The starting design is a 73-residue minibinder that lays two helices against its target, a bacterial HEPN domain-containing protein. No assay stands behind what follows: every structure and every effect on binding is a model's prediction.

Target sequence: MNSEPNINSVLRKAKYKLKTAHIDFENGQYDDAVSRAYYAVYHAMTAALLFKGQVYSSHARTIGAFNRDLIKSGVFPKNFTRMIHDLFDDRQLGDYDVDMSFEREIAEKNIKNAEMILSAVEKYLFG

Starting binder: QDEDEEIDEIMAELLEKELIFAIKKIKENAKNGKISKEQAKKLIEKAIDDFRFFYEGSEYGEELEEVIEELLQ

Predicted structure:
């Protein structure tokens, strides 16, 4: 029995964000790609927490709970904390600095890190 | 154990940046008329409360309260 939101629908949203991040990247829209990569990770974290029966109404509570309950606990690699930090930081810089424009290498790294996190979350949920 | 301290430092930096970003966005939306001043006040209080949820009792909590006080000026 599925309730809304449910784990599968949240994970599909994460995958969709990652797919569109790749499209933006291939079109040279690196700022958009960075933003979508972060939101893919955000939705992946939401799905993992929902699997533990946790739902939060803010980015801060979601990120904090994921770190506390799923990274520090040893479920996910501890280097995920820095990956999430960098994804978040780059998303914020792109949103606030009108002169900021991300290079291809940064967008590519952020997409790769988002894929790694989303893949790990999928394994946790369904493996 | 040094990894846990590093993780805590990274998370504290991240959550502080998220609070600053959230408050700036709320203030911008109020300036642009997207939300009322009363709505902005409630959203700012909620953002602060969300961040305090993770800082209370930690070594970073006092530093973050100082940042919060500055942001509310």
């Amino acid at each position: 029995m599925n309730s809304e939101p449910n784990i599968n629908s949240v994970l599909r949203k994460a995958k969709y964000k990652l797919k569109t991040a790749h499209i933006d990247f291939e079109n040279g829209q690196y700022d958009d790609a960075v933003s979508r990569a972060y939101y893919a990770v955000y939705h992946a974290m939401t799905a993992a927490l929902l699997f533990k029966g946790q739902v939060y109404s803010s980015h801060a509570r979601t990120i904090g709970a994921f770190n506390r309950d799923l990274i520090k606990s040893g479920v996910f690699p501890k280097n995920f904390t820095r990956m999430i930090h960098d994804l978040f930081d780059d998303r914020q810089l792109g949103d606030y600095d009108v002169d900021m424009s991300f290079e291809r290498e940064i967008a590519e790294k952020n997409i790769k890190n988002a894929e790694m996190i989303l893949s790990a979350v999928e394994k946790y949920l369904f493996g | 154990q040094d990894e846990d301290e590093e993780i805590d430092e990274i998370m504290a930096e991240l959550l502080e940046k998220e609070l600053i970003f959230a408050i700036k966005k709320i203030k911008e939306n109020a300036k642009n008329g997207k939300i009322s001043k009363e709505q902005a006040k409630k959203l700012i209080e909620k953002a602060i409360d969300d961040f305090r949820f993770f800082y209370e009792g930690s070594e970073y909590g006092e530093e973050l309260e100082e940042v919060i006080e500055e942001l509310l000026q």

The binder's first helix supplies a hydrophobic stripe of I7, I10, M11, L14 and L15, which runs across the target's K78, T81, H85, F88, I63 and A60. Salt bridges flank it. On the binder's second helix, D50, F53 and F54 gather around the target's R61. Each candidate is compared with the parent, the best design so far, and every change is to the binder.

The first candidate combines F21Y, F53D and F54W. Due to these changes, the predicted interaction is undermined. In the parent, F21 rests against the target's Q92 and Y96, and the other two rings lie along its R61. The variant has no reliable pose, so we cannot tell whether the added hydroxyl, charge or bulk is responsible.

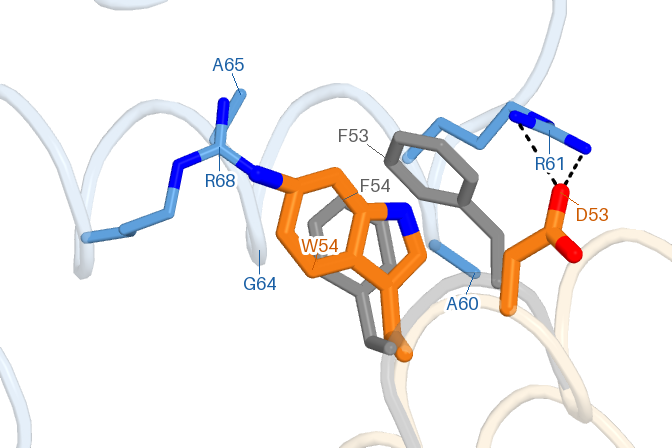
F54W and F53D near the target's R61, G64 and A65, with old side chains in gray, new ones in orange and target residues in blue. These views use one predicted model apiece and draw its polar contacts as dashes; the text counts only contacts that most of the models share.

Next comes I7L. Against the parent, this variant ties on predicted affinity. Leucine is isoleucine's isomer and meets the same target residues, K72, K78 and T81, whose carbon atoms offer a greasy surface. The starting design remains the parent.

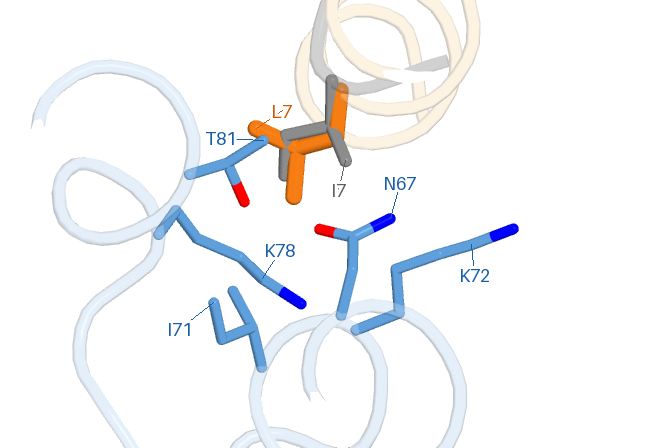
I7L beside the target's K72, K78 and T81.

After N29A, the binder is expected to match the parent's affinity. Neither side chain at this first-helix position makes lasting contact with the target. The binder's D4 picks up a contact with the target's K72, to no evident benefit, and the change is not kept.

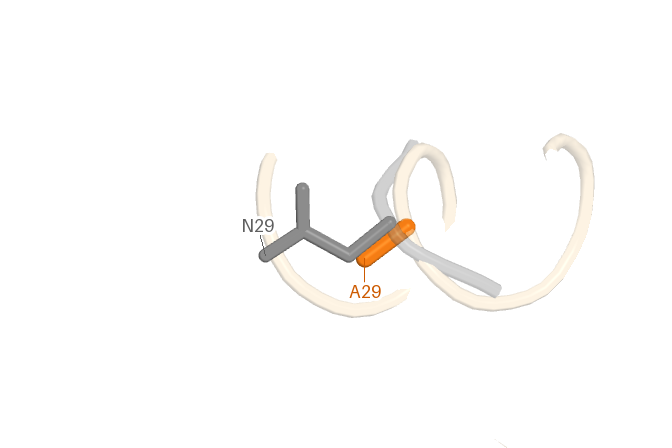
N29A, with the old binder laid onto the new pose and no target residue close enough to draw.

With M11V, L14I and F54G together, the binder is predicted to hold the target far more firmly. V11 keeps the target's N67 but gives up I63, while I14 keeps I63, H85 and F88 but gives up I84. Where F54 pressed against the target's R61, G64 and A65, glycine only grazes A60, G64 and R68.

Elsewhere, the binder's E13 gains a hydrogen bond to the target's H85, E18 reaches H59, and D4 meets K72. Less bulk may let the helices seat better, though no single change can take the credit. This becomes the parent.

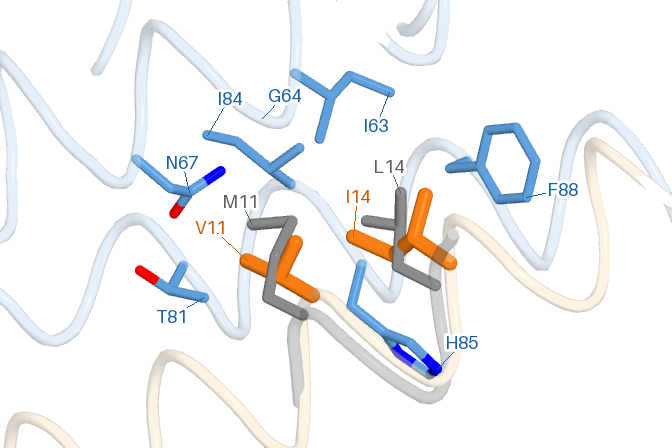
L14I and M11V near the target's I63, N67, H85 and F88.

Checked in silico, D8E looks like a downgrade. The longer acid still forms a salt bridge with the target's K72, but the binder's E18 loses contact with the target's H59. Perhaps the extra reach nudges the helix, though the local contacts do not explain the loss.

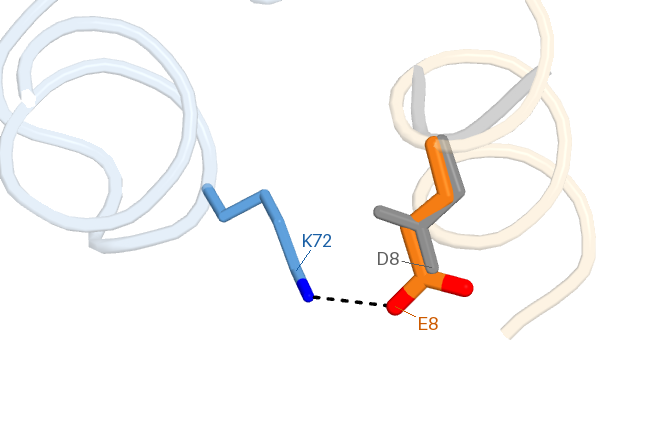
D8E beside the target's K72.

Due to D4N, the modelled interaction is reinforced. Near the start of the first helix, the neutral amide stays against the target's K72 but gives up aspartate's salt bridge to K78. Exposed salt bridges often contribute little, which could make this one expendable, but the contacts do not show why there is a gain. D4N joins the parent.

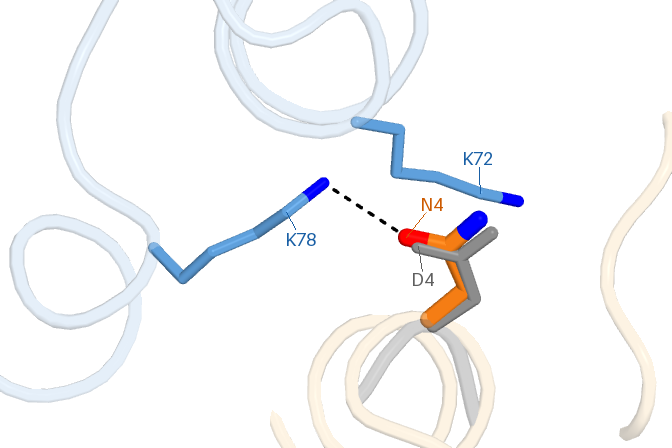
D4N beside the target's K72 and K78.

The next candidate carries D8S, E13A and F53Y. Against the parent, it loses on predicted affinity. S8 trades a salt bridge to the target's K72 for a hydrogen bond, and A13 abandons the target's R82 and H85. Y53 adds a hydrogen bond to the target's Y56 but loses the backbone hydrogen bond to R68. The binder's E18 gains a salt bridge to the target's R91, yet the losses apparently weigh more.

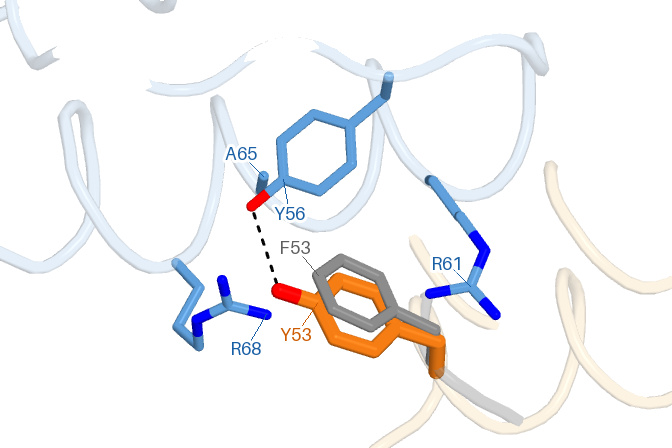
F53Y among the target's Y56, R61 and R68.

After N4H, D8S and F21Y, the binder is expected to show a large loss in affinity. No dependable pose emerges. In the parent, N4 and D8 both engage the target's K72, and F21 leans on Y96. Disturbing both ends of the helix's binding face may be too much, but the effects cannot be separated.

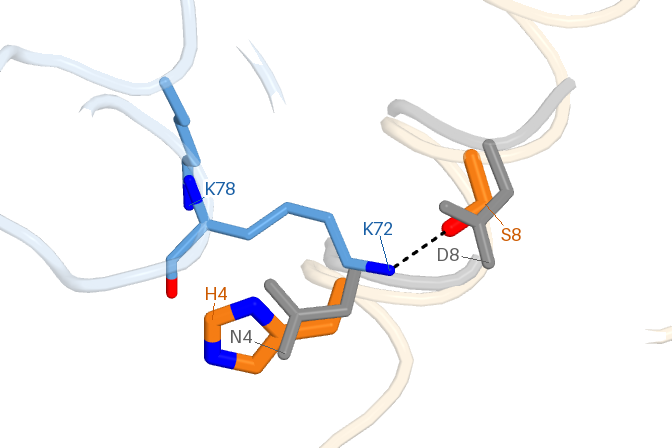
N4H and D8S near the target's K72 and K78.

With F53M, the binder is predicted to hold the target far less firmly. Methionine still touches the target's R61 but loses Y56 and the backbone hydrogen bond to R68. The binder's D50 also loses its hydrogen bond to the target's S58, although I7 gains contact with I71. A flat ring probably braces this patch better than a flexible chain.

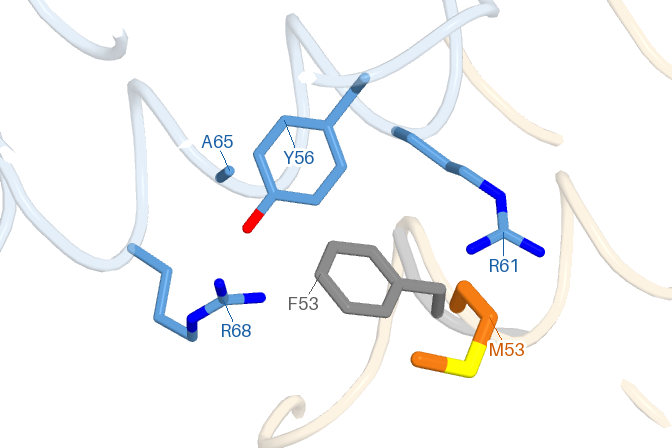
F53M among the target's Y56, R61 and R68.

I7L now returns on the current parent. Checked in silico, it looks like a major downgrade. Leucine again meets the target's K72, K78 and T81. However, the binder's F53 loses its backbone hydrogen bond to the target's R68, which instead forms a salt bridge with the binder's E56. The same change was neutral earlier, so the revised interface may be more sensitive to side-chain shape.

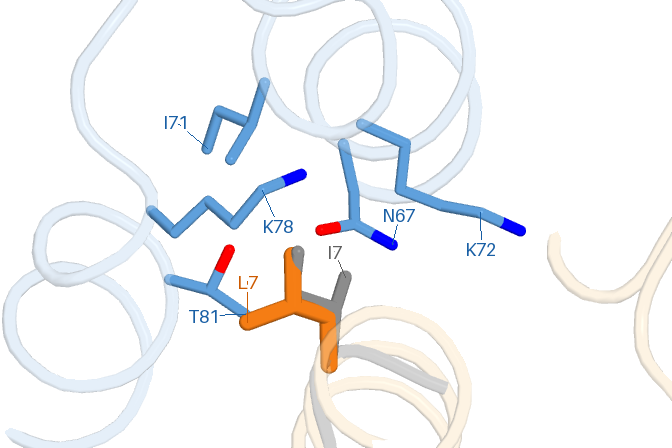
I7L in the later parent, beside the target's K72, K78 and T81.

Due to N4H, L15P and F53Y, the predicted interaction is severely undermined, and the pose is uncertain. L15 normally sits mid-helix against the target's A60. Proline lacks the backbone NH a helix needs, making it a natural suspect, but the other two changes also alter interface positions.

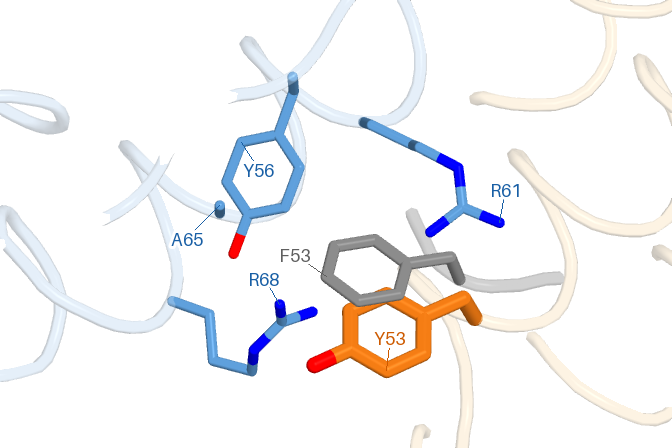
F53Y near the target's Y56, R61 and R68, with the variant laid onto the earlier design's pose.

Against the parent, the I7R variant loses heavily on predicted affinity. Arginine keeps the same target neighbours, K72, K78 and T81, but brings a positive charge beside two lysines. As with leucine on this parent, the binder's F53 loses its backbone hydrogen bond to the target's R68, so shape may matter as well as charge.

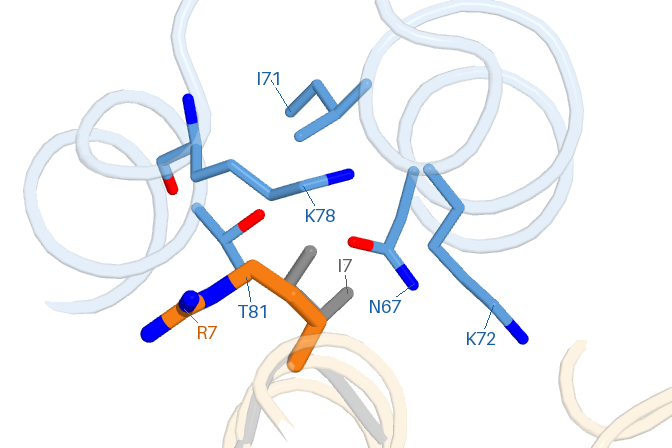
I7R beside the target's K72, K78 and T81.

After I7W, K17W and G54H, the binder is expected to lose much of its affinity. The model cannot place it with confidence. The changes put a large ring near the target's lysines, remove K17's means of forming a salt bridge with the target's D89, and add bulk opposite its G64. Any of these could contribute.

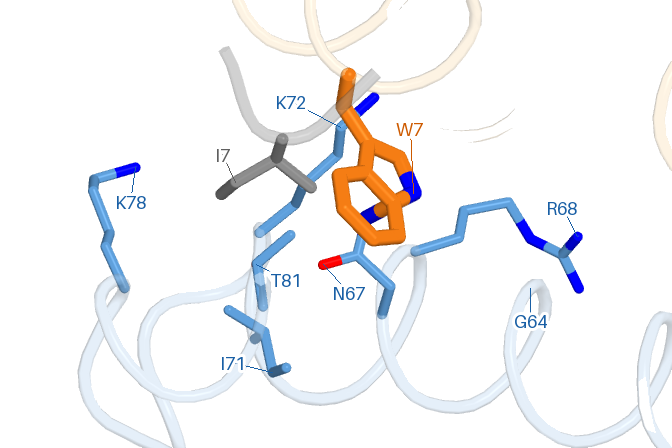
I7W near the target's K72, K78 and T81.

With E3N, I10V and D50T, the binder is predicted to hold the target far less firmly, and there is no trustworthy pose to inspect. In the parent, E3 only brushes the target's K78, I10 nestles against T81, R82 and H85, and D50 bonds to both S58 and R61. Threonine cannot replace that last salt bridge, though its share of the loss is unknown.

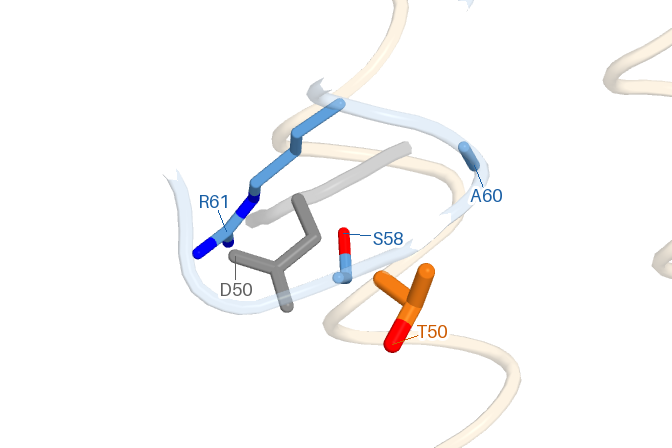
D50T near the target's S58 and R61.

Checked in silico, Y60G looks like a downgrade. This binder loop position has no persistent target contact before or after. Even so, the binder's E18 loses the target's H59, and D50 loses its hydrogen bond to S58, while the binder's G57 gains a backbone hydrogen bond to the target's K72. Glycine may loosen a loop that helps position the helices.

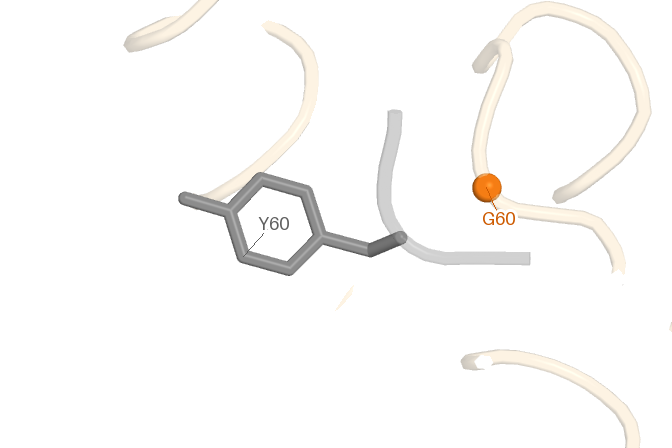
Y60G, with no target residue close enough to draw.

Due to I10D, the modelled interaction is badly undermined. Aspartate gains a salt bridge to the target's R82 and stays against H85, but loses T81. Elsewhere, the binder's I14 reaches the target's I84, and the binder's E56 makes a backbone hydrogen bond to the target's R68. These gains probably cannot repay the cost of putting a charge into the hydrophobic stripe.

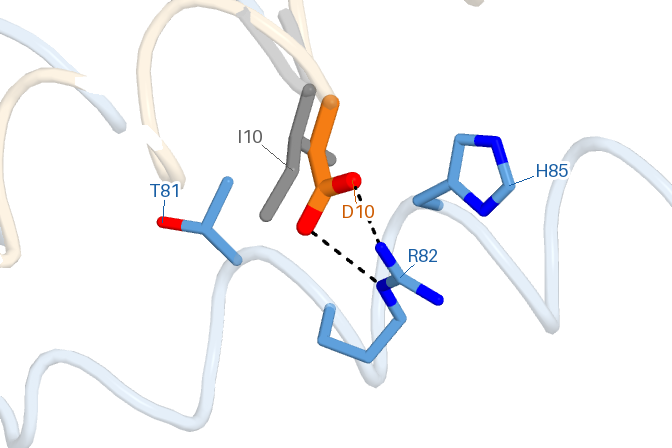
I10D beside the target's T81, R82 and H85.

Against the parent, the A22S variant wins on predicted affinity. Neither alanine nor serine at this first-helix position touches the target consistently, so the contacts leave the gain unexplained. The change is kept.

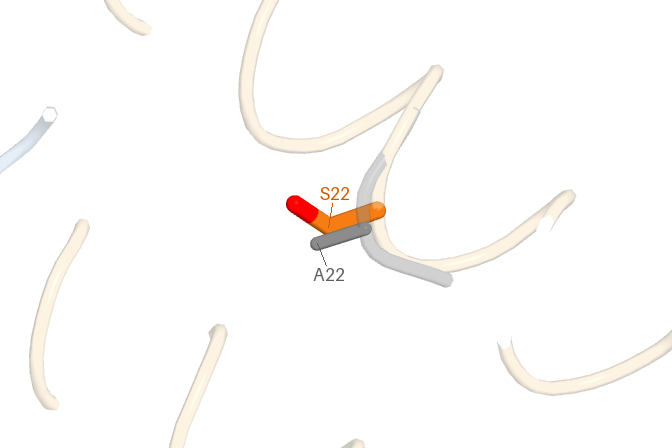
A22S, with no target residue close enough to draw.

The best design overall carries D4N, M11V, L14I, A22S and F54G. It is predicted to bind far better than the start, with a confidently modelled interface.

Final binder: QDENEEIDEIVAEILEKELIFSIKKIKENAKNGKISKEQAKKLIEKAIDDFRFGYEGSEYGEELEEVIEELLQ

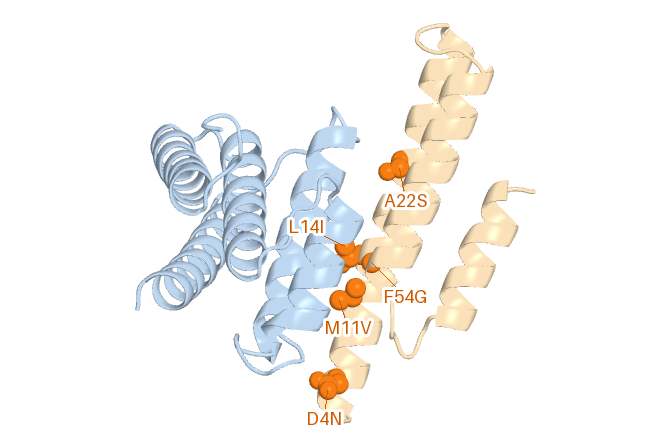
The final complex, with the target in pale blue, the binder in pale orange and side chains that differ from the start as orange spheres.

For this target, the predictions favor a compact hydrophobic stripe on the binder's first helix: I7 against the target's K72, K78 and T81, I10 against T81, R82 and H85, and I14 against I63, H85 and F88. Smaller side chains at binder positions 11 and 54 come out ahead as a package with I14. On the second helix, phenylalanine is favored at 53, against the target's Y56 and R61, with D50 bonding to the target's S58 and R61.

Around that core, the model prefers neutral asparagine at binder position 4, aspartate over glutamate at 8, and serine at 22. The best design also retains E13 and K17, which pair with the target's R82 and D89. The predictions argue against arginine at 7, aspartate at 10, methionine at 53 and glycine at loop position 60. Even leucine at 7 is costly in the revised interface, so a change tolerated in one parent needs checking again in another.